An asparagine in a loop near the C terminus of the target, a cupin from Streptomyces, is the landmark of this binding site: a polar side chain with two prolines just beyond it. The binder is a nanobody. All structures and outcomes described here are computed predictions, plausible but untested by experiment.

Target sequence: MNIINPSEDRTIKTASAVMYGLAAPSQGSEQVATWKVSVIDGGESPVHVIDKDQIWMPIAGSFEFTVDGETEQISAGQALVVPAGSVRQFRSTGQPLEALVAMQAGALVSIPGTEGANPIPWAV

Starting nanobody: EVQLVESGGGLVQPGRSLTLSCAASGFTRSIIIMGWYRQAPGKQRELVAAIAGSGAYYADSVKGRFTISRDNAKNSIYLQMNSLRPEDTALYYCAASNYNTLPNYWGQGTQVTVSS

A model of the two together, with the target as the first chain:
Amino acid sequence: MNIINPSEDRTIKTASAVMYGLAAPSQGSEQVATWKVSVIDGGESPVHVIDKDQIWMPIAGSFEFTVDGETEQISAGQALVVPAGSVRQFRSTGQPLEALVAMQAGALVSIPGTEGANPIPWAV
Amino acid sequence: EVQLVESGGGLVQPGRSLTLSCAASGFTRSIIIMGWYRQAPGKQRELVAAIAGSGAYYADSVKGRFTISRDNAKNSIYLQMNSLRPEDTALYYCAASNYNTLPNYWGQGTQVTVSS
């Protein structure tokens, strides 16, 4: 049994969000990674691809998620499956968003049209 | 501006070991991921290993054989490659990234050749 607390060395600030790493292989979860994300008002992710399924579960606020050209709004109490290999982008819809995310460990992120695929730093 | 300089490549026999080094200069606080990619002839560049935060990633093909490490005092990363196989023959690139600034910054590469 391993209780995992948030830690600054597993917290990554991006231009639009703060990612709070939780479960990950470095924390004893070899198969599943989880984190909390806080998205600033109007914050927007890059358009990107991830090679494993992700499940987004908002806990406060709402946001817009575009997956392979289809856009839906999700809010607290819902769950969104973002399939592996889909081209995705999210944005906050006028309020700060908090969500929990679950994903298979070992996922790589890439940008369409660009060489390279990197691990997700808060999920290793 | 970040510059990455690889060293330590060479010709080695199968089953032997080699250590690659990468020195970074022009360091910025926003570099979050450092790692090694490789490109075999006729193939695309693939991620081999990376250090990200307090964790590391390894491609399945190298797990248990390769170890990545970082020396923050020297702004350097290392790839310890054990039990080398002919399939590991490739040009090995050091790479660094800020998550917000994909794609990677790339070094020029160091050749590793595993041959009898």
């Amino acid at each position: 049994m391993n209780i995992i607390n948030p830690s600054e060395d597993r917290t990554i600030k991006t231009a639009s969000a703060v990612m709070y790493g939780l479960a990950a292989p470095s924390q004893g979860s070899e198969q599943v990674a989880t984190w909390k994300v806080s998205v600033i008002d109007g914050g927007e992710s890059p358009v990107h691809v991830i090679d494993k399924d992700q499940i987004w579960m908002p806990i406060a606020g709402s946001f817009e998620f575009t997956v392979d050209g289809e856009t839906e709004q999700i809010s607290a109490g819902q769950a969104l499956v973002v399939p592996a290999g889909s081209v995705r982008q999210f944005r906050s819809t006028g309020q700060p968003l908090e969500a929990l995310v679950a994903m298979q460990a070992g996922a790589l992120v890439s940008i369409p049209g660009t060489e390279g695929a990197n691990p997700i730093p808060w999920a290793v | 501006e970040v510059q990455l300089v690889e060293s330590g490549g060479g010709l080695v026999q199968p089953g032997r070991s080699l250590t690659l080094s990468c020195a970074a200069s022009g360091f910025t606080r926003s570099i979050i991921i450092m790692g090694w990619y490789r490109q075999a002839p006729g193939k695309q560049r693939e991620l081999v290993a990376a250090i990200a935060g307090s964790g590391a990633y390894y491609a399945d093909s190298v797990k248990g054989r390769f170890t990545i490490s970082r020396d923050n005092a020297k702004n350097s990363i290392y790839l310890q490659m054990n039990s080398l196989r002919p399939e590991d023959t490739a040009l090995y690139y050091c790479a660094a990234s800020n998550y917000n600034t994909l794609p990677n910054y790339w070094g020029q590469g160091t050749q590793v050749t595993v041959s009898s």

Numbering runs sequentially along each chain, not by an antibody scheme, and every substitution is in the binder. At the start, that asparagine, target Asn118, hydrogen-bonds to binder Tyr37 and Asn104, while CDR1 and CDR2 cover target Pro119 and Pro121.

The first candidate is Gly55→Met/Tyr57→His/Asn104→Met. In CDR2, Gly55 grazes target Ser26 and Val124, and Tyr57 lies against target Gly106, Leu108 and Pro119; Asn104 makes its hydrogen bond from CDR3. Predicted affinity would seem to be far lower. The model cannot place the binder reliably, so the cause remains open.

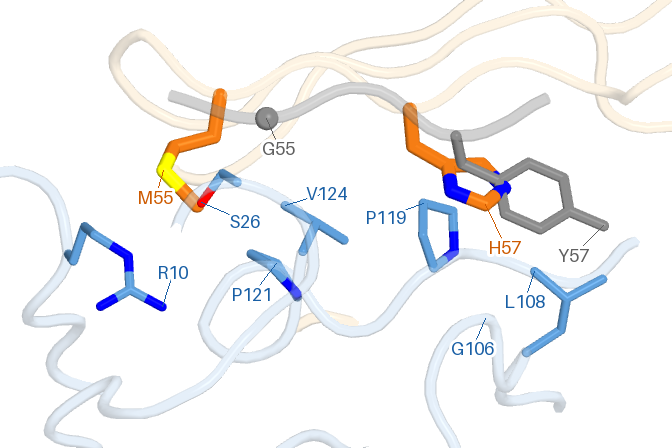
Tyr57→His and Gly55→Met near target Ser26, Leu108 and Pro119, with old side chains gray, new ones orange and target residues blue. Throughout, dashed lines are the polar contacts of just the one model drawn; a bond that most other predictions lack is treated as absent in the text.

Ala50→Trp/Tyr99→Val/Asn100→Met alters a CDR2 contact with target Pro119, a CDR3 ring against target Thr14 and Trp122, and a faint contact with target Thr14 and Ala15. The combination seems to hurt predicted binding badly. No dependable complex emerges; crowding at position 50 and loss of the ring are both possible causes.

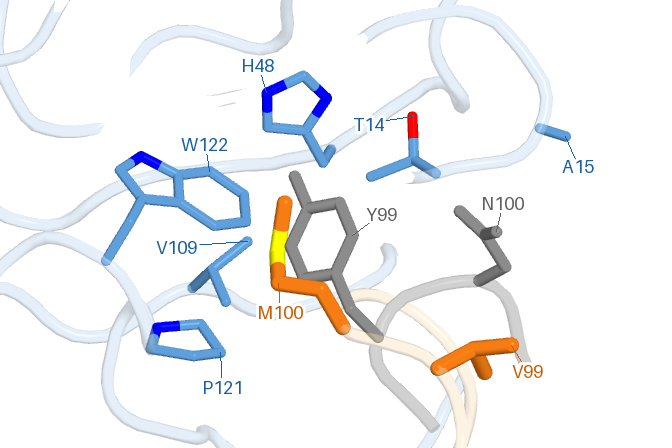
Asn100→Met and Tyr99→Val, overlaid on the earlier pose, near target Thr14, Ala15 and Trp122.

Consider Ile33→Thr/Leu102→Asn/Pro103→Thr. Ile33 in CDR1 spans target Asn118, Pro119 and Pro121; in CDR3, Leu102 meets target Ile111 and Pro103 brushes target Thr114. Modelled binding suffers. Thr33 retains only Pro119, Asn102 stays on Ile111, and Thr103 has no lasting partner. Binder Ser97 gains a hydrogen bond to target Asn118, which apparently cannot repay the lost nonpolar surface.

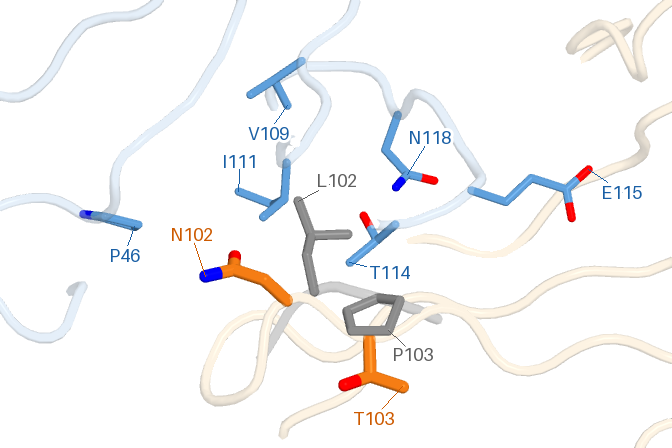
Leu102→Asn and Pro103→Thr near target Ile111 and Thr114.

Leu102→Trp enlarges the side chain resting on target Ile111. It is expected to leave binding about as it is. The indole also reaches target Val109 and Asn118, and binder Ser54 hydrogen-bonds to target Asp9, but these added contacts bring no evident benefit.

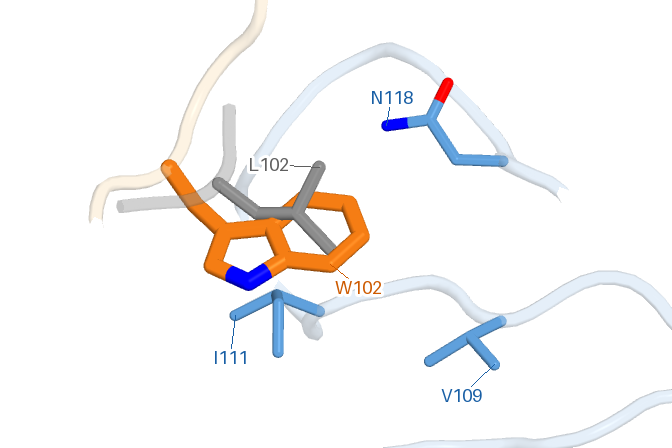
Leu102→Trp with target Val109, Ile111 and Asn118.

Ile32→Leu reshapes a CDR1 residue that touches target Pro121. Introducing it is predicted to leave binding essentially intact. Leucine makes no persistent contact, which suggests that this one is dispensable here.

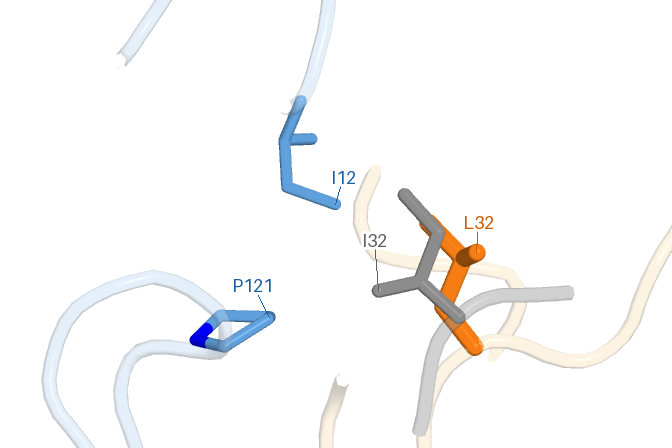
Ile32→Leu beside target Ile12 and Pro121.

Ala50→Val/Asn100→Tyr/Pro103→Val changes the contact with target Pro119 and the light touches on target Thr14, Ala15 and Thr114. Of the two designs, the better predicted binder is the starting one. All three new side chains pack against those partners, but binder Ile33 loses Pro119 and Tyr37 loses its hydrogen bond to target Asn118. Local gains may come at the expense of the central fit.

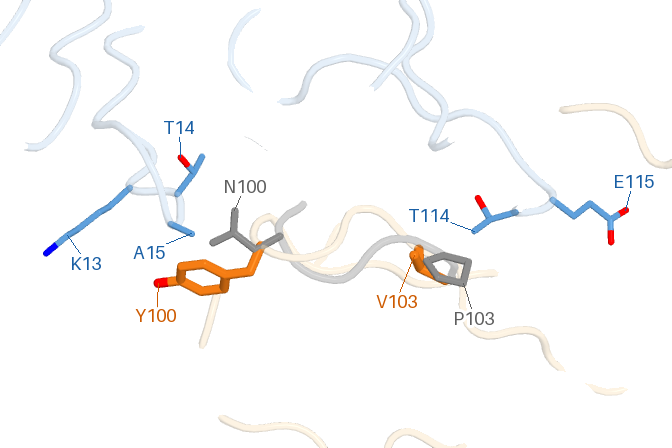
Asn100→Tyr and Pro103→Val near target Thr14, Ala15 and Thr114.

In Ile31→Thr/Ile33→Leu/Leu102→Trp, Ile31 of CDR1 has no regular partner, Ile33 covers target Asn118 and both prolines, and Leu102 meets target Ile111. Predicted affinity appears higher, and this becomes the best design so far. Thr31 remains free, and Leu33 holds Asn118 and Pro119. Trp102 lies across target Val109, Ser110, Ile111, Gly116 and Ala117 and hydrogen-bonds to the Val109 backbone, as a leucine side chain cannot. Since tryptophan alone changes little, its companions may help it settle, or may contribute on their own.

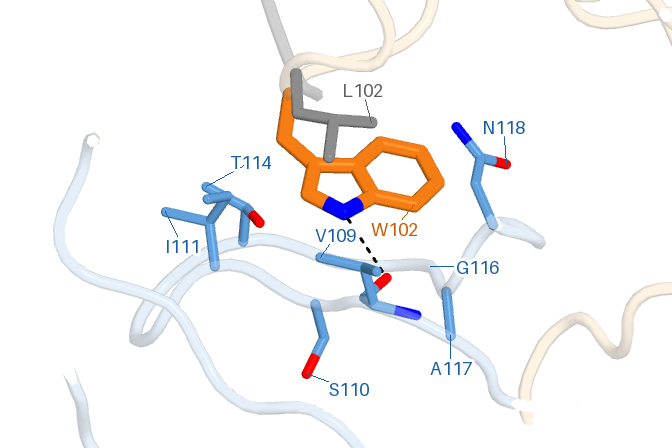
Leu102→Trp among target Val109, Ser110, Ile111, Gly116 and Ala117.

Ile32→Arg replaces a side chain now resting on target Ile12 and Pro121. In the model it seems to hurt binding severely. Arginine finds no stable partner, and binder Asn104 loses its hydrogen bond to target Asn118, though Pro103 now touches that residue. A long, charged side chain probably suits this nonpolar patch poorly.

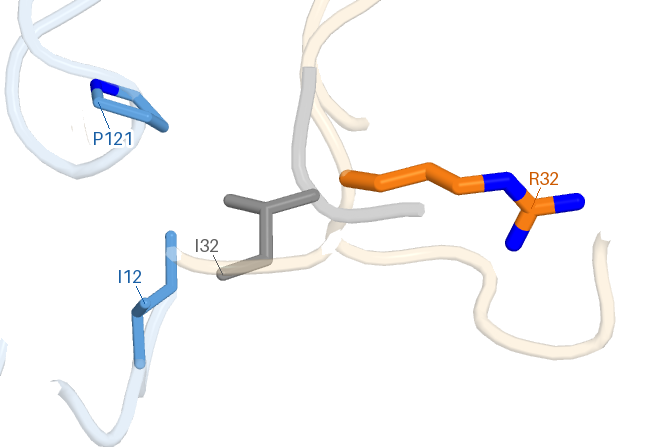
Ile32→Arg beside target Ile12 and Pro121.

Take Ile32→Val/Gly55→Gln/Asn104→Ser, which alters the same patch, the glycine near target Ser26 and Val124, and a hydrogen-bond partner of target Asn118. Predicted binding falls sharply. With no trustworthy arrangement of the two proteins, the loss cannot be traced to one substitution.

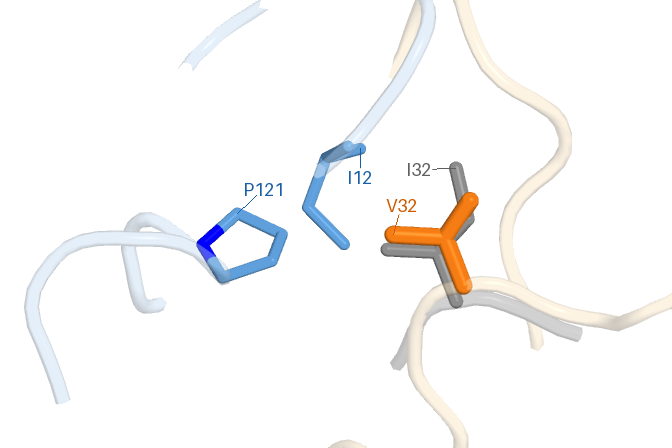
Ile32→Val beside target Ile12 and Pro121.

Leu33→Thr/Tyr57→Arg/Ser97→Trp replaces the leucine on target Asn118 and Pro119, the ring on target Gly106, Leu108 and Pro119, and a CDR3 serine just reaching Asn118. It is expected to weaken binding greatly. Trp97 covers Asn118 and Pro119, and Arg57 hydrogen-bonds to the Gly106 backbone but leaves Leu108. Thr33 only skims target Pro121, and binder Ile32 loses both partners. Lost hydrophobic packing likely outweighs the gains.

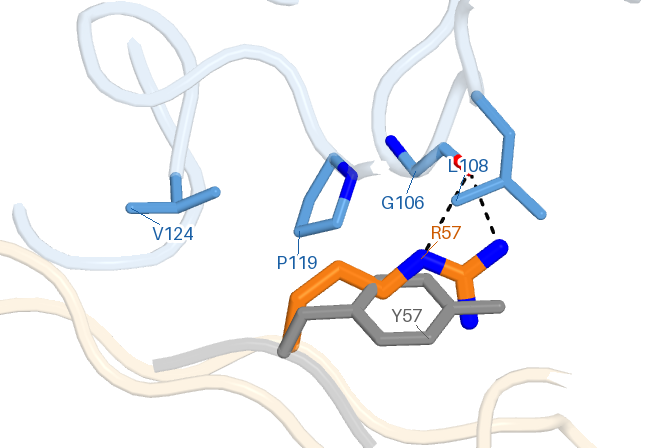
Tyr57→Arg with target Gly106, Leu108, Pro119 and Val124.

Gly55→Ala/Asn100→Leu/Trp102→Leu changes the glycine near target Val124, an asparagine now against target Trp122, and the indole on the target's Val109 loop. Introducing it is predicted to lower binding. Ala55 meets Val124 and Leu100 keeps Trp122, but Leu102 makes no sustained contact, so removal of the indole is a plausible cause.

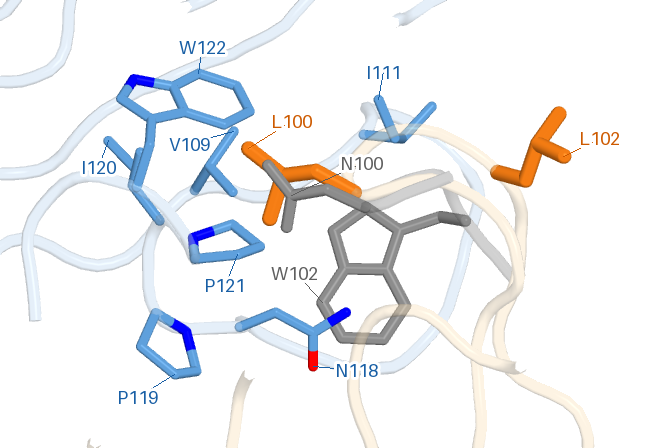
Trp102→Leu and Asn100→Leu near target Val109, Ile111 and Trp122.

Gly53→Lys adds a side chain where CDR2 scarcely reaches target Asp9. Between this candidate and the best design so far, neither is the clearly better predicted binder. Lysine lies against Asp9 without forming a salt bridge, and binder Ser54 engages target Asp9, Arg10 and Ser26. These contacts apparently add little.

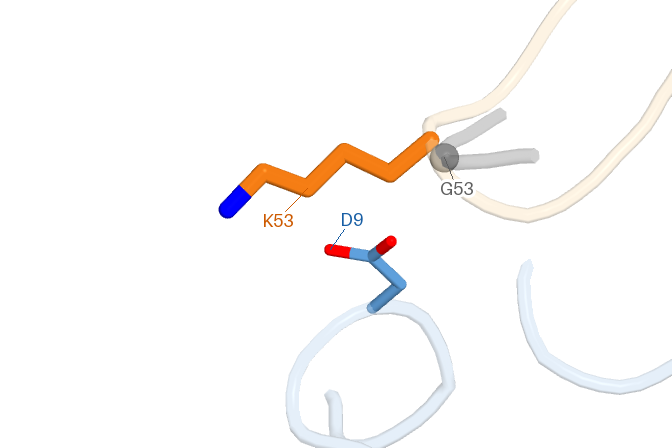
Gly53→Lys beside target Asp9.

Ile32→Val/Gly55→Ala/Trp102→Leu shortens the residue on target Ile12 and Pro121, adds a methyl near target Val124, and removes the indole from the target's Val109 loop. Computed affinity would seem to be lower. Ala55 reaches Val124, but Val32 keeps only Pro121 and Leu102 only target Ile111. The lost indole is again suspect, although both candidates that remove it also carry Ala55.

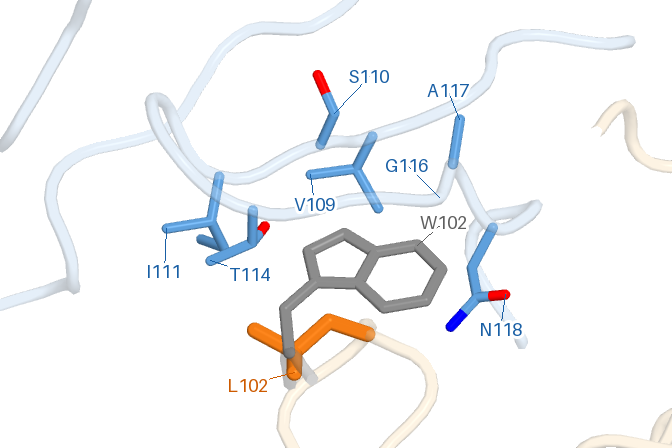
Trp102→Leu among target Val109, Ser110, Ile111 and Ala117.

Ile32→Val/Gly53→Lys/Ser97→Met varies the packing on target Ile12 and Pro121 and the marginal contacts with target Asp9 and Asn118. It seems to help predicted binding, and all three substitutions are carried forward. Val32 keeps both partners, Lys53 forms a salt bridge with Asp9, and the flexible Met97 lies over Asn118 and Pro121. Fuller central packing and charge pairing may cooperate, though lysine alone brings no gain and methionine is not tested separately.

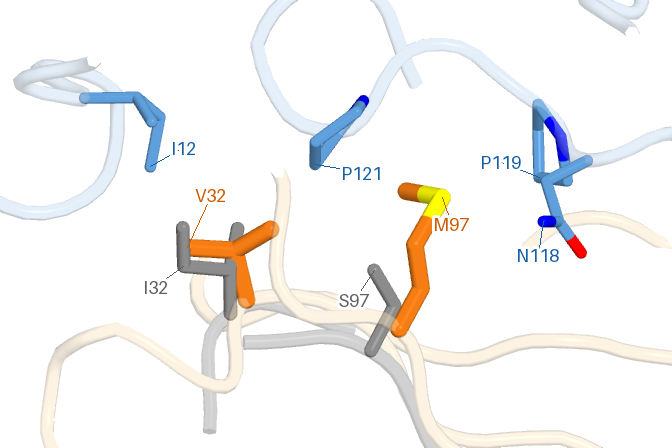
Ile32→Val and Ser97→Met near target Ile12, Asn118 and Pro121.

Now consider Tyr99→Gln/Asn100→Ser/Asn104→Ser. Tyr99 rests on target Pro121 and Trp122, while the asparagines hydrogen-bond to the target's Ala15 backbone and Asn118, respectively. Modelled binding is much weaker. Ser104 preserves its bond, but Gln99 merely grazes target Lys13, Ser100 disengages, and framework packing on target Glu115 and Gly116 diminishes. The changes at 99 and 100 are the likelier causes.

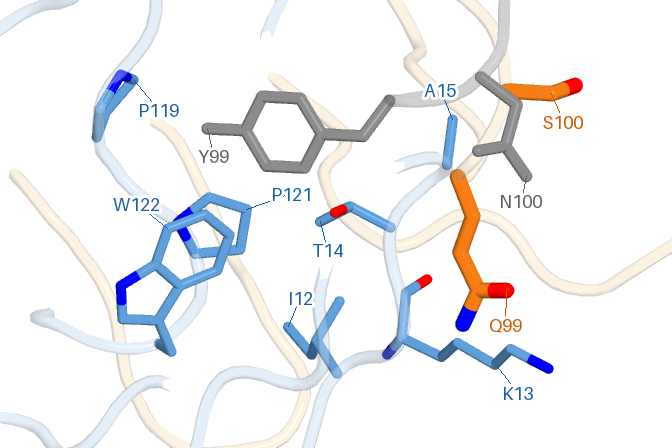
Tyr99→Gln and Asn100→Ser near target Lys13, Ala15, Pro121 and Trp122.

Gly55→Phe/Tyr99→Glu/Asn100→Val replaces that same ring and Ala15 partner, along with the glycine near target Ser26. It is expected to weaken binding substantially. Phe55 covers target Asp9, Arg10 and Ser26, but binder Lys53 loses its salt bridge, Glu99 makes only glancing contacts, and Val100 holds none steadily. The new ring apparently cannot offset these losses.

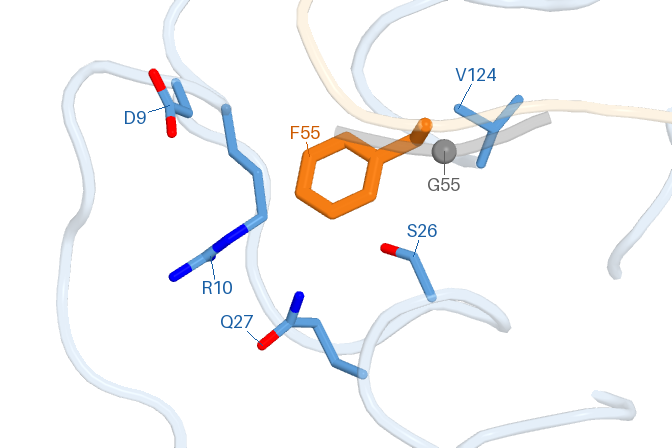
Gly55→Phe near target Asp9, Arg10 and Ser26.

Ser54→Arg changes a CDR2 residue that touches target Asp9 and Arg10 and bonds through its backbone to target Ser26. Introducing it should leave predicted binding roughly intact. Arginine keeps the packing, but the Ser26 bond, the binder's Lys53 salt bridge and its Asn100 hydrogen bond disappear, suggesting that none is essential.

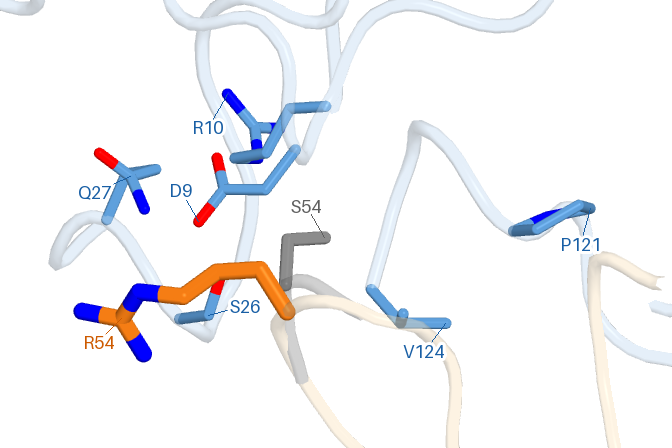
Ser54→Arg near target Asp9, Arg10 and Ser26.

Leu33→Asn puts an amide in place of the hydrocarbon on target Asn118 and Pro119. Of the two, the best design so far is by far the better predicted binder. The candidate has no reliable docked structure. Because the side chains are similar in size, polarity is the probable problem, consistent with both Thr33 candidates.

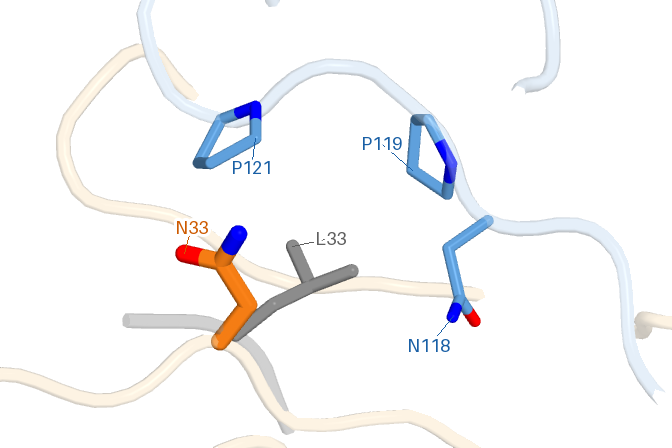
Leu33→Asn, overlaid on the earlier pose, with target Asn118, Pro119 and Pro121.

Pro103→Leu replaces the CDR3 proline now packed against target Thr114. It would seem to leave predicted affinity higher, and it is kept. Leucine touches target Ile111 as well as Thr114. Binder Leu33, Asn100 and Trp102 gain packing on target Pro121, Ala15 and Pro46, respectively, while binder Val32 and Leu47 lose their contacts. Longer nonpolar reach and a freer backbone may both contribute.

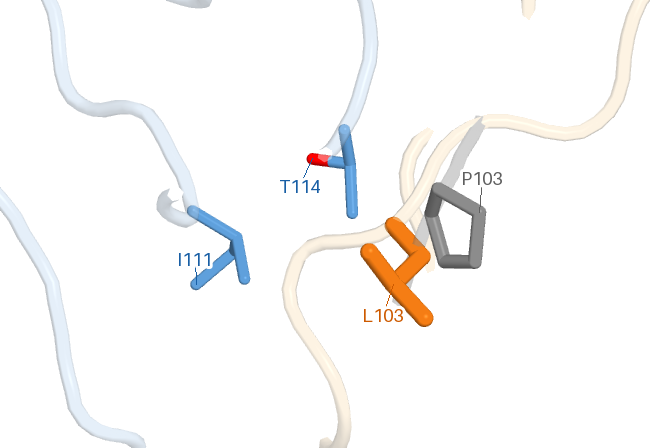
Pro103→Leu beside target Ile111 and Thr114.

This candidate is the best overall, with far better predicted binding than the start. It carries Ile31→Thr/Ile32→Val/Ile33→Leu/Gly53→Lys/Ser97→Met/Leu102→Trp/Pro103→Leu.

Final nanobody: EVQLVESGGGLVQPGRSLTLSCAASGFTRSTVLMGWYRQAPGKQRELVAAIAKSGAYYADSVKGRFTISRDNAKNSIYLQMNSLRPEDTALYYCAAMNYNTWLNYWGQGTQVTVSS

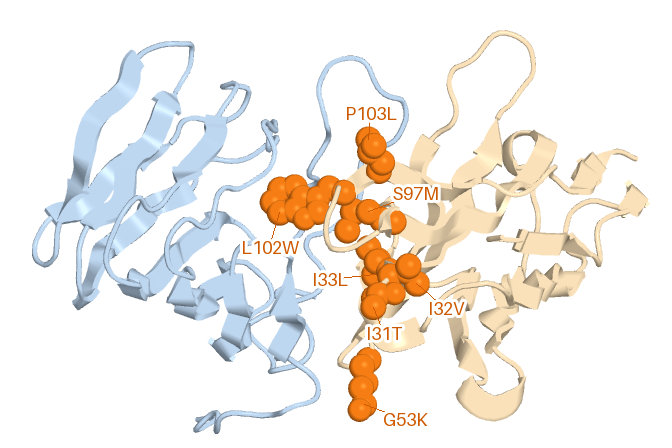
The final complex, with the target pale blue, the binder pale orange and side chains that differ from the start as orange spheres.

The predictions favor a binder that surrounds target Asn118, Pro119 and Pro121 with nonpolar surface while keeping the hydrogen bonds to the asparagine. On the binder, that means leucine or isoleucine at 33, accompanied in the best design by Met97, a small Ala50, and tyrosine rings at 57 and 99, with Tyr37 and Asn104 as polar partners. Around target Ile111, they favor tryptophan at 102 and leucine at 103. Binder Arg45 and Lys53 pair with target Glu115 and Asp9, although the first is never varied and the second bridge appears dispensable.

The predictions argue against polar residues at binder position 33 and arginine at 32. Less certainly, since the evidence comes from combined substitutions, they disfavor enlarging Ala50 or Gly55 and replacing Tyr57, Tyr99, Asn100 or Asn104. Added contacts appear worthwhile only when the packing and hydrogen bonds around the target's asparagine survive.